The target was a DUF4365 domain-containing protein from Acinetobacter: MAQFDIEIRHPHHASDNELEFVQVKSAAEASTAFDTMHWFNLQLLLLQLQGRQAYFMVTNPESSQSIKISLNELSTSDSLEFVLQSDIEVISEHREVFGLFKRKTKDYVEFKKLNLKKAHDYLDRFLNGQLDSLKQQYLKGDTEVACTS

The starting binder was an antibody Fv: VH: DVQLQESGPSLVKPSQTLSLTCSVTGDSITGNFWSWIRKFPGNRLEYMGYVYDSRYIFYNPSLKSRISITRDTSKNQYYLDLNSVTTEDTATYYCANLVYGYWGQGTLVTVSA VL: DIVLTQSPATLSVTPGNSVSLSCRASQSIFTFLHWYQQKSHESPRLLIKYAKTLESGIPSRFSGSGSGTDFTLSINSVETEDFGMYFCQQNYSLLITFGGGTKLEIK

In silico complex, binder last:
């Protein structure tokens, strides 16, 4: 029986005592909960309530792994922008000195500048246990960025 | 102290455009959401819409073909234009910042022949 | 549209007694619910924001509770200055909506 713990922060939540906690029984219910966040309205509140956050964090209690999808308050367009943070470990290669060195470190899967469609796609991958897909997507992005001047 | 003050005509004829001004003092109108709300006889409140800047403007769908909300940052004012009014548009009109709970005193506008 | 239904429409109370006013939303709005007081010939006055947070300058006899779809405004030991109209308002959606109001009047 798949079960997920969801933690929701809205912009007006000043302290952790105000967070919304939801437990769902399936990946589909978790995905639906993400869709019912009125993300655009939350972005408007973030524009006015400085120093606040809006996020959707989901934890798989069997693995104790979590992802946290946060709305980027600095979005300046009609489109939403998200950051995905996680405790999903990977071995990452980092480039130093104009890409001449490669150094391997323990890192955590994260994505920046996600639109709503990609944030939802990556959430669904997590909910369906497709962690290797997320790891490969992260490592691919890291490699491609290092080739840009 | 932030203060909002509505101004404009108290009587408008049917089919005309209702035009109101909200003057804001005590803070700049930039970086804030500025709304128009009206209260009908019988105490029903209706949200009309807001302006933030050219990117973020919202109109109540029931009014969308007739309403325009604009601002002038040099005068620290924002405006309501409601076209093609009927007697059903008779109400007390308020300007407001609903995030901080700032309201003007309200201005009664009667639409009558 | 998110409909806010307030009950009762009218509440008669003797000063010194306590009252509770109800607001119910047609769908979950979490805690995006605000309470206003409006006296005759005055503009609305914000009392409670985000279901439970007392606005600065509002007497502590006012309190709010609830989340999701069911919300309550409580007034402990009603004073004569408290009589008037009370509205709830939601800002969970872009289309802000108000409840129909509860008139608090002297018994």

The site centred on a target helix running from F40 to Q48, flanked by histidine-bearing loops and a loop containing S77 and D78. In the starting complex, VH F33, VH Y50 and VH Y56 gathered around the helix's L44, while VL L94 and VL Y92 met its beginning and the preceding loop. VL F30, VL T31, VL F32 and VL Y50 covered the patch around target H10 and H12.

Binder residues carry VH or VL throughout, target residues have no chain label, and numbering is sequential along each chain. All structures were predicted, and every binding outcome was computed from them rather than measured.

Carrying VH Y56T and VL T31H, the first design was predicted to bind far more weakly than the starting Fv, which remained the current lead. VH Y56 had rested against F40, L44 and L47 and hydrogen-bonded to the S77 backbone, while VL T31 had hydrogen-bonded to H12. A small threonine probably could not cover that hydrophobic patch, but the new complex was too uncertain to show this, and either replacement could have been responsible.

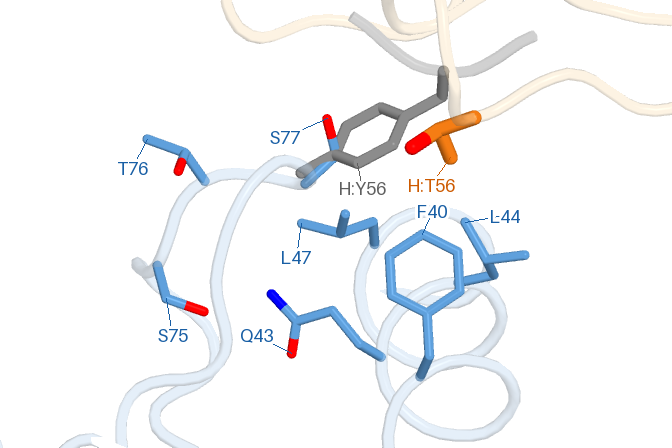
VH Y56T is shown near target F40, L44, L47 and S77, with the old side chain gray, the new one orange and target residues blue. Only one of the repeated predictions is pictured each time, with dashes for its possible hydrogen bonds; the discussion ignores those that don't recur across predictions.

Here VH N32Q and VL Y50M together lowered predicted binding sharply. VH N32 had made a hydrogen bond to Q48, and the VL Y50 ring had lain against H12. Glutamine lengthens the amide's reach and methionine has no flat ring, so either contact might have suffered, although no reliable binding geometry emerged.

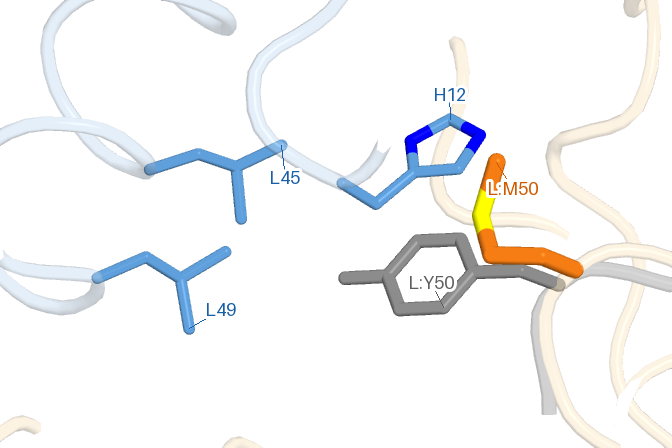
VL Y50M is overlaid on the earlier design's pose beside target H12, L45 and L49.

The VL Y50T and VL Y92S replacements hurt modelled binding badly and left the Fv's placement uncertain. VL Y92 had leaned on H38 and hydrogen-bonded to the T36 backbone, while its own backbone bonded to H38 and N41. Both new residues kept a hydroxyl, but presumably lacked the reach and surface that the tyrosines had offered H12 and H38.

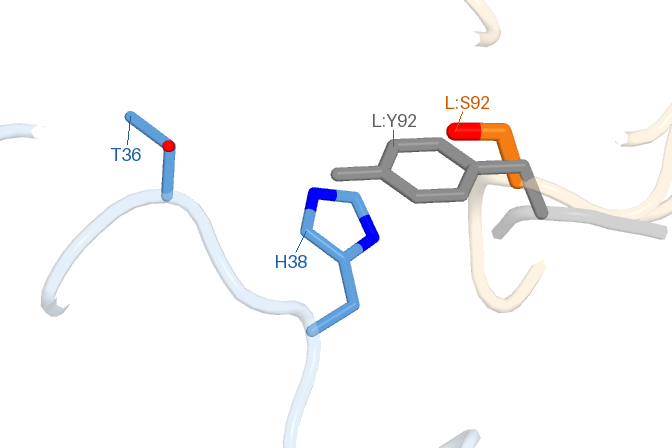
VL Y92S is superimposed on the earlier design's pose near target T36 and H38.

The affinity of the design with VH N32K and VH Y52F was estimated to be higher than that of the current lead. VH K32 gave up the hydrogen bond to Q48 and only grazed it, whereas VH F52 settled against L47, which the tyrosine had scarcely reached. Nearby, VH R55 gained contact with D78, and VH Y56 lost its bond to S77. Removing a hydroxyl beside a leucine plausibly improved the hydrophobic fit, though neither replacement was tested alone. Both were carried forward.

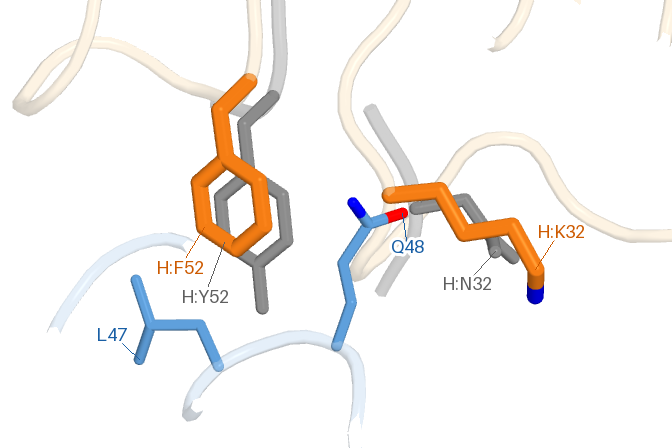
VH N32K and VH Y52F are shown with target L47 and Q48.

With VH K32Q and VL F30Q, computed binding came out far weaker than for the new lead. VH K32 had made little contact with Q48, but VL F30 had spread across I8, H10 and E20. Exchanging that ring for a flexible, polar side chain seemed the likelier cost, although the model gave no dependable arrangement and glutamine at VH 32 could not be cleared of blame.

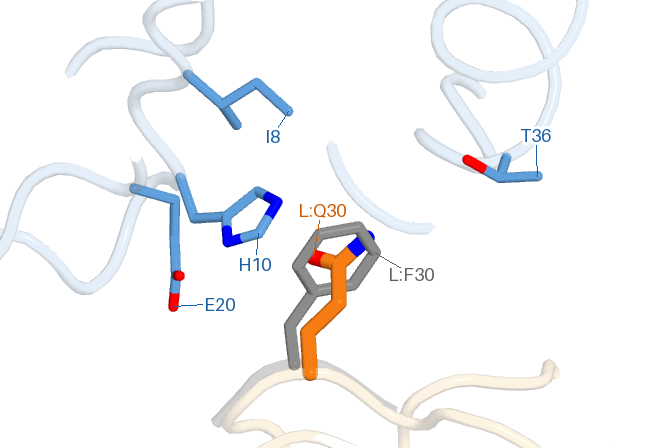
VL F30Q is overlaid on the earlier design's pose among target I8, H10, E20 and T36.

Carrying VH Y100W and VL T31V, the binder formed a much weaker predicted interaction than the current lead and could not be placed with confidence. VH Y100 had hydrogen-bonded to the Q48 backbone, and VL T31 to H12. Valine resembles threonine in shape and tryptophan is still aromatic, but each lacks the hydroxyl, which may have mattered at either site.

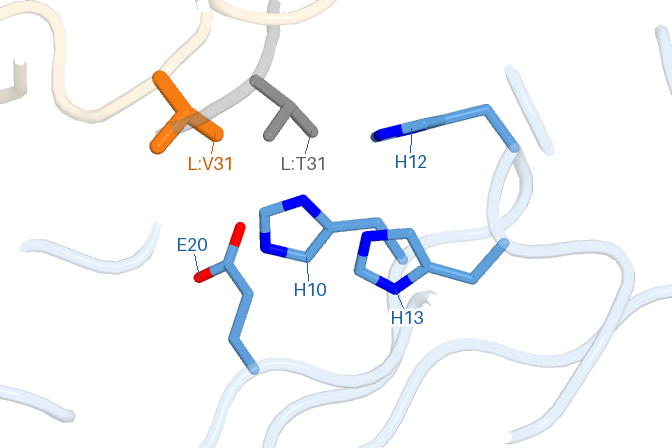
VL T31V is shown beside target H10, H12, H13 and E20.

Here VH Y50M and VL S93D raised predicted binding, and both joined the current lead. VL S93 had only brushed N41, whereas the aspartate hydrogen-bonded to H38, and neighbouring VL Y92 gained a further bond to that histidine. VH M50 kept little of the tyrosine's contact with L44. A carboxylate is a good acceptor for a histidine NH, so the VL replacement offered the readier explanation, though its effect was not isolated.

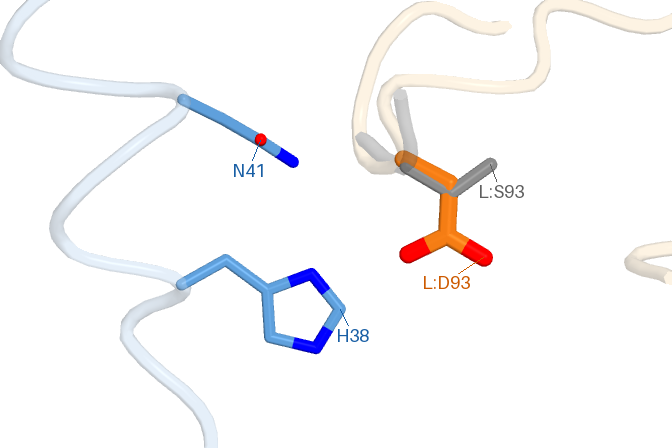
VL S93D is shown with target H38 and N41.

The VL Y50S and VL L94A replacements hurt computed binding severely. VL L94 had nestled against F40 and N41 at the start of the helix, and VL Y50 against H12. Shortening both side chains probably stripped packing from separate parts of the site, but the resulting structure was too doubtful to interpret.

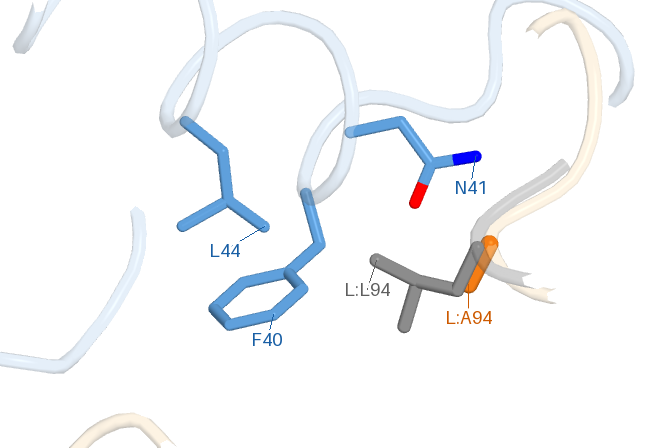
VL L94A is superimposed on the earlier design's pose near target F40, N41 and L44.

The affinity of the design with VH R55N and VL F32T was estimated to be far below that of the current lead, with no trustworthy model of the complex. VH R55 had lain against the acidic D78, and VL F32 had bridged H10, H12 and L42. Asparagine lacks arginine's length and charge, while threonine was probably too small to span the histidine loop and the helix.

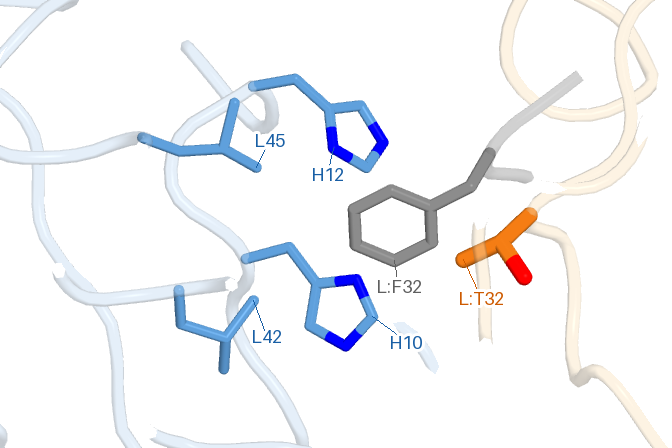
VL F32T is shown among target H10, H12, L42 and L45.

With VL Y50L and VL Y92L, predicted binding came out much weaker than for the current lead, and the new contacts could not be assigned. The tyrosines had met H12 and H38, respectively. Leucine offers neither a ring nor a hydroxyl, which suggested that hydrophobic bulk alone was insufficient at one or both positions.

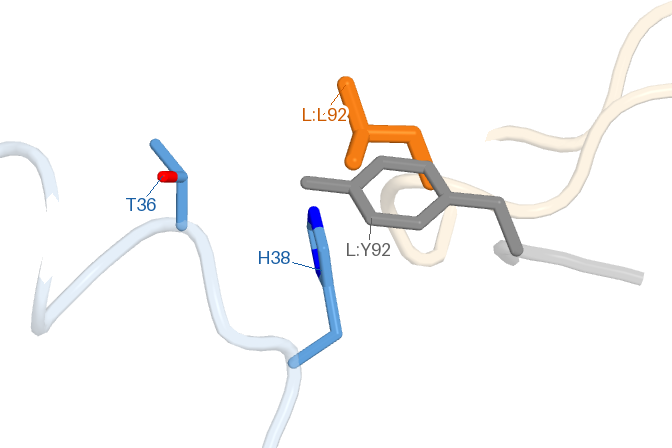
VL Y92L is shown next to target T36 and H38.

Carrying VH F33L and VL Y92H, the binder was expected to hold the target far more weakly than the current lead. VH L33 stayed against Q48 and bonded to it through its backbone, but lost the phenylalanine's contacts with L44 and L47. VL H92 preserved the tyrosine's interactions except for the added hydrogen bond to H38. VH Y56 also lost its packing with L47, and VH N97 its bond to Q48, so thinner coverage of the helix plausibly contributed.

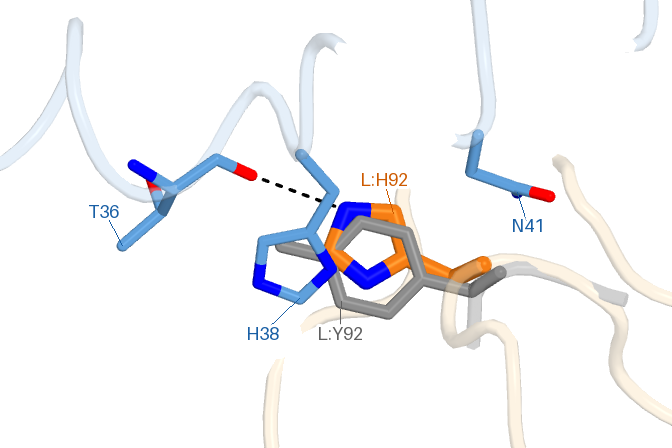
VL Y92H is shown with target T36, H38 and N41.

Here VL Y50E and VL L94S lowered modelled binding greatly, leaving no well-defined complex. Glutamate replaced the ring beside H12, and serine replaced the leucine against F40 and N41. A small polar residue would be a poor partner for F40, and the acid may have been no substitute for aromatic packing.

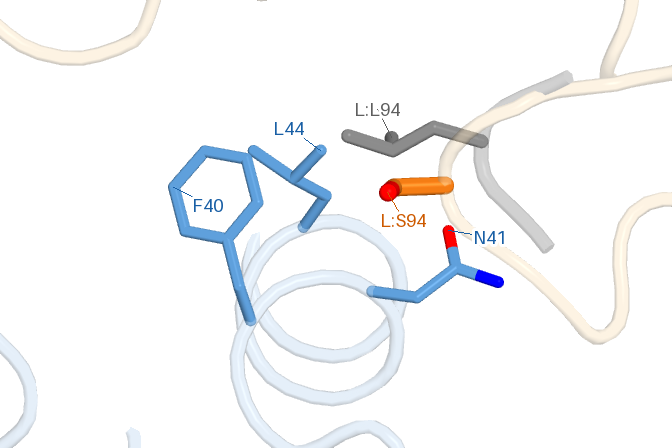
VL L94S is shown beside target F40, N41 and L44.

The VH R55W and VL Y50R replacements did heavy damage to predicted binding. Tryptophan removed the positive charge next to D78, while arginine introduced one where a ring had met H12. Large side chains alone apparently did not suffice, though the model was too uncertain to say where either ended up.

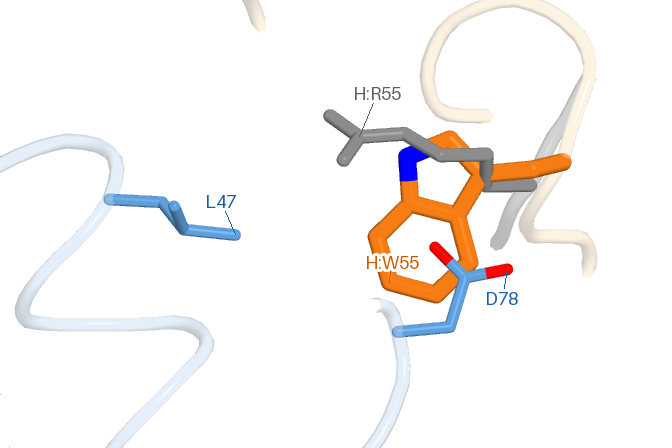
VH R55W is overlaid on the earlier design's pose near target L47 and D78.

The affinity of the design with VL F30N and VL D93E was estimated to be much lower than that of the current lead. VL N30 gained a hydrogen bond to E20 but gave up the ring's packing against H10 and E20. VL E93 only skimmed H38 and N41, and the side-chain bonds from VL D93 and VL Y92 to H38 disappeared. The longer acid seemed to misplace an otherwise identical charge, and the new bond to E20 did not make up for the combined losses.

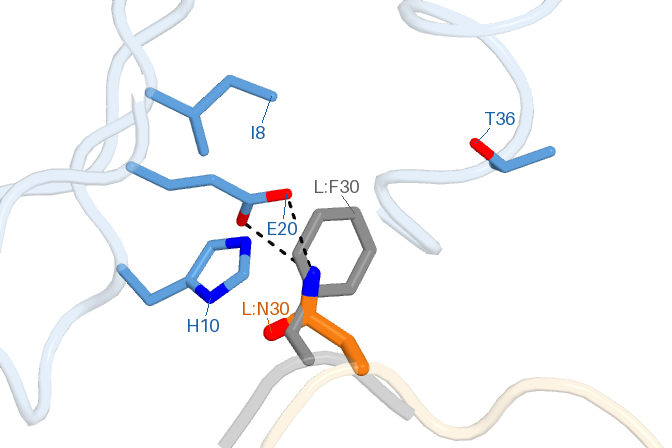
VL F30N is shown among target I8, H10, E20 and T36.

With VH R55Y and VL K52Y, computed binding came out weaker than for the current lead. VL Y52 lay against E18 and hydrogen-bonded to it, where the lysine had hardly made contact. However, VH Y55 sat only loosely by S77 and D78, VH F33 and VH Y56 lost their packing with L47, and VH N97 lost its bond to Q48. Those losses probably outweighed the gain at E18.

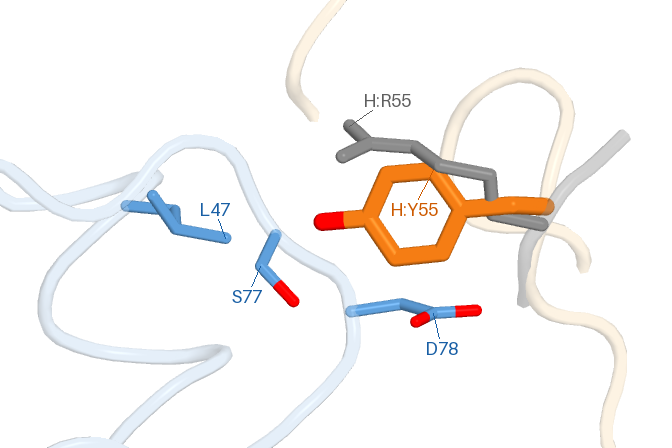
VH R55Y is shown with target L47, S77 and D78.

Carrying VH Y100K and VL Y50L, the binder formed a far weaker predicted interaction than the current lead, with no reliable placement on the target. VH Y100 had bonded to the Q48 backbone, and VL Y50 had rested on H12. Lysine can donate hydrogen bonds but may have been too flexible, and leucine again offered the histidine no aromatic face.

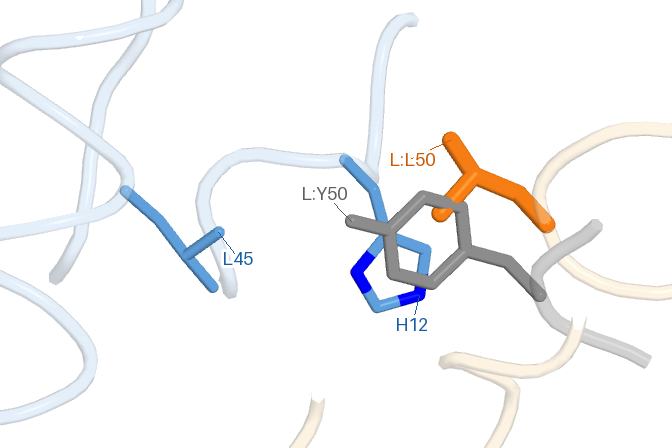
VL Y50L is shown beside target H12 and L45.

The best design overall combined VH N32K, VH Y50M, VH Y52F and VL S93D, and was predicted to bind far better than the start, with a confidently modelled interface: VH: DVQLQESGPSLVKPSQTLSLTCSVTGDSITGKFWSWIRKFPGNRLEYMGMVFDSRYIFYNPSLKSRISITRDTSKNQYYLDLNSVTTEDTATYYCANLVYGYWGQGTLVTVSA VL: DIVLTQSPATLSVTPGNSVSLSCRASQSIFTFLHWYQQKSHESPRLLIKYAKTLESGIPSRFSGSGSGTDFTLSINSVETEDFGMYFCQQNYDLLITFGGGTKLEIK

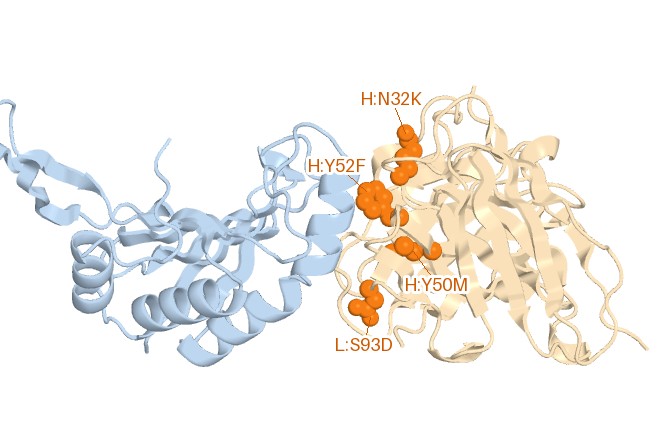
The whole final complex is shown with the target pale blue, the binder pale orange and the side chains that differ from the start as orange spheres.

Taken together, the predictions favored aromatic cover for the target's hydrophobic helix and histidines, supported by well-placed hydrogen bonds. Because replacements came in pairs, each positional preference remained an inference. On the helix, the favored arrangement had rings at VH F33 and VH Y56 over L44 and L47, a substantial hydrophobic side chain at VL L94 against F40, and VH N97 and VH Y100 bonding to Q48, with VH V99 packed alongside. Phenylalanine appeared to suit VH 52, and arginine at VH 55 complemented D78.

Around H10 and H12, the predictions favored rings at VL F30, VL F32 and VL Y50, with a small hydroxyl-bearing residue at VL T31. At H38, they favored VL Y92 beside the short acid VL D93. They disfavored designs that traded these rings for aliphatic or polar side chains, shrank VL L94, lengthened VL D93, or gained a peripheral hydrogen bond while losing packing on H10 or L47.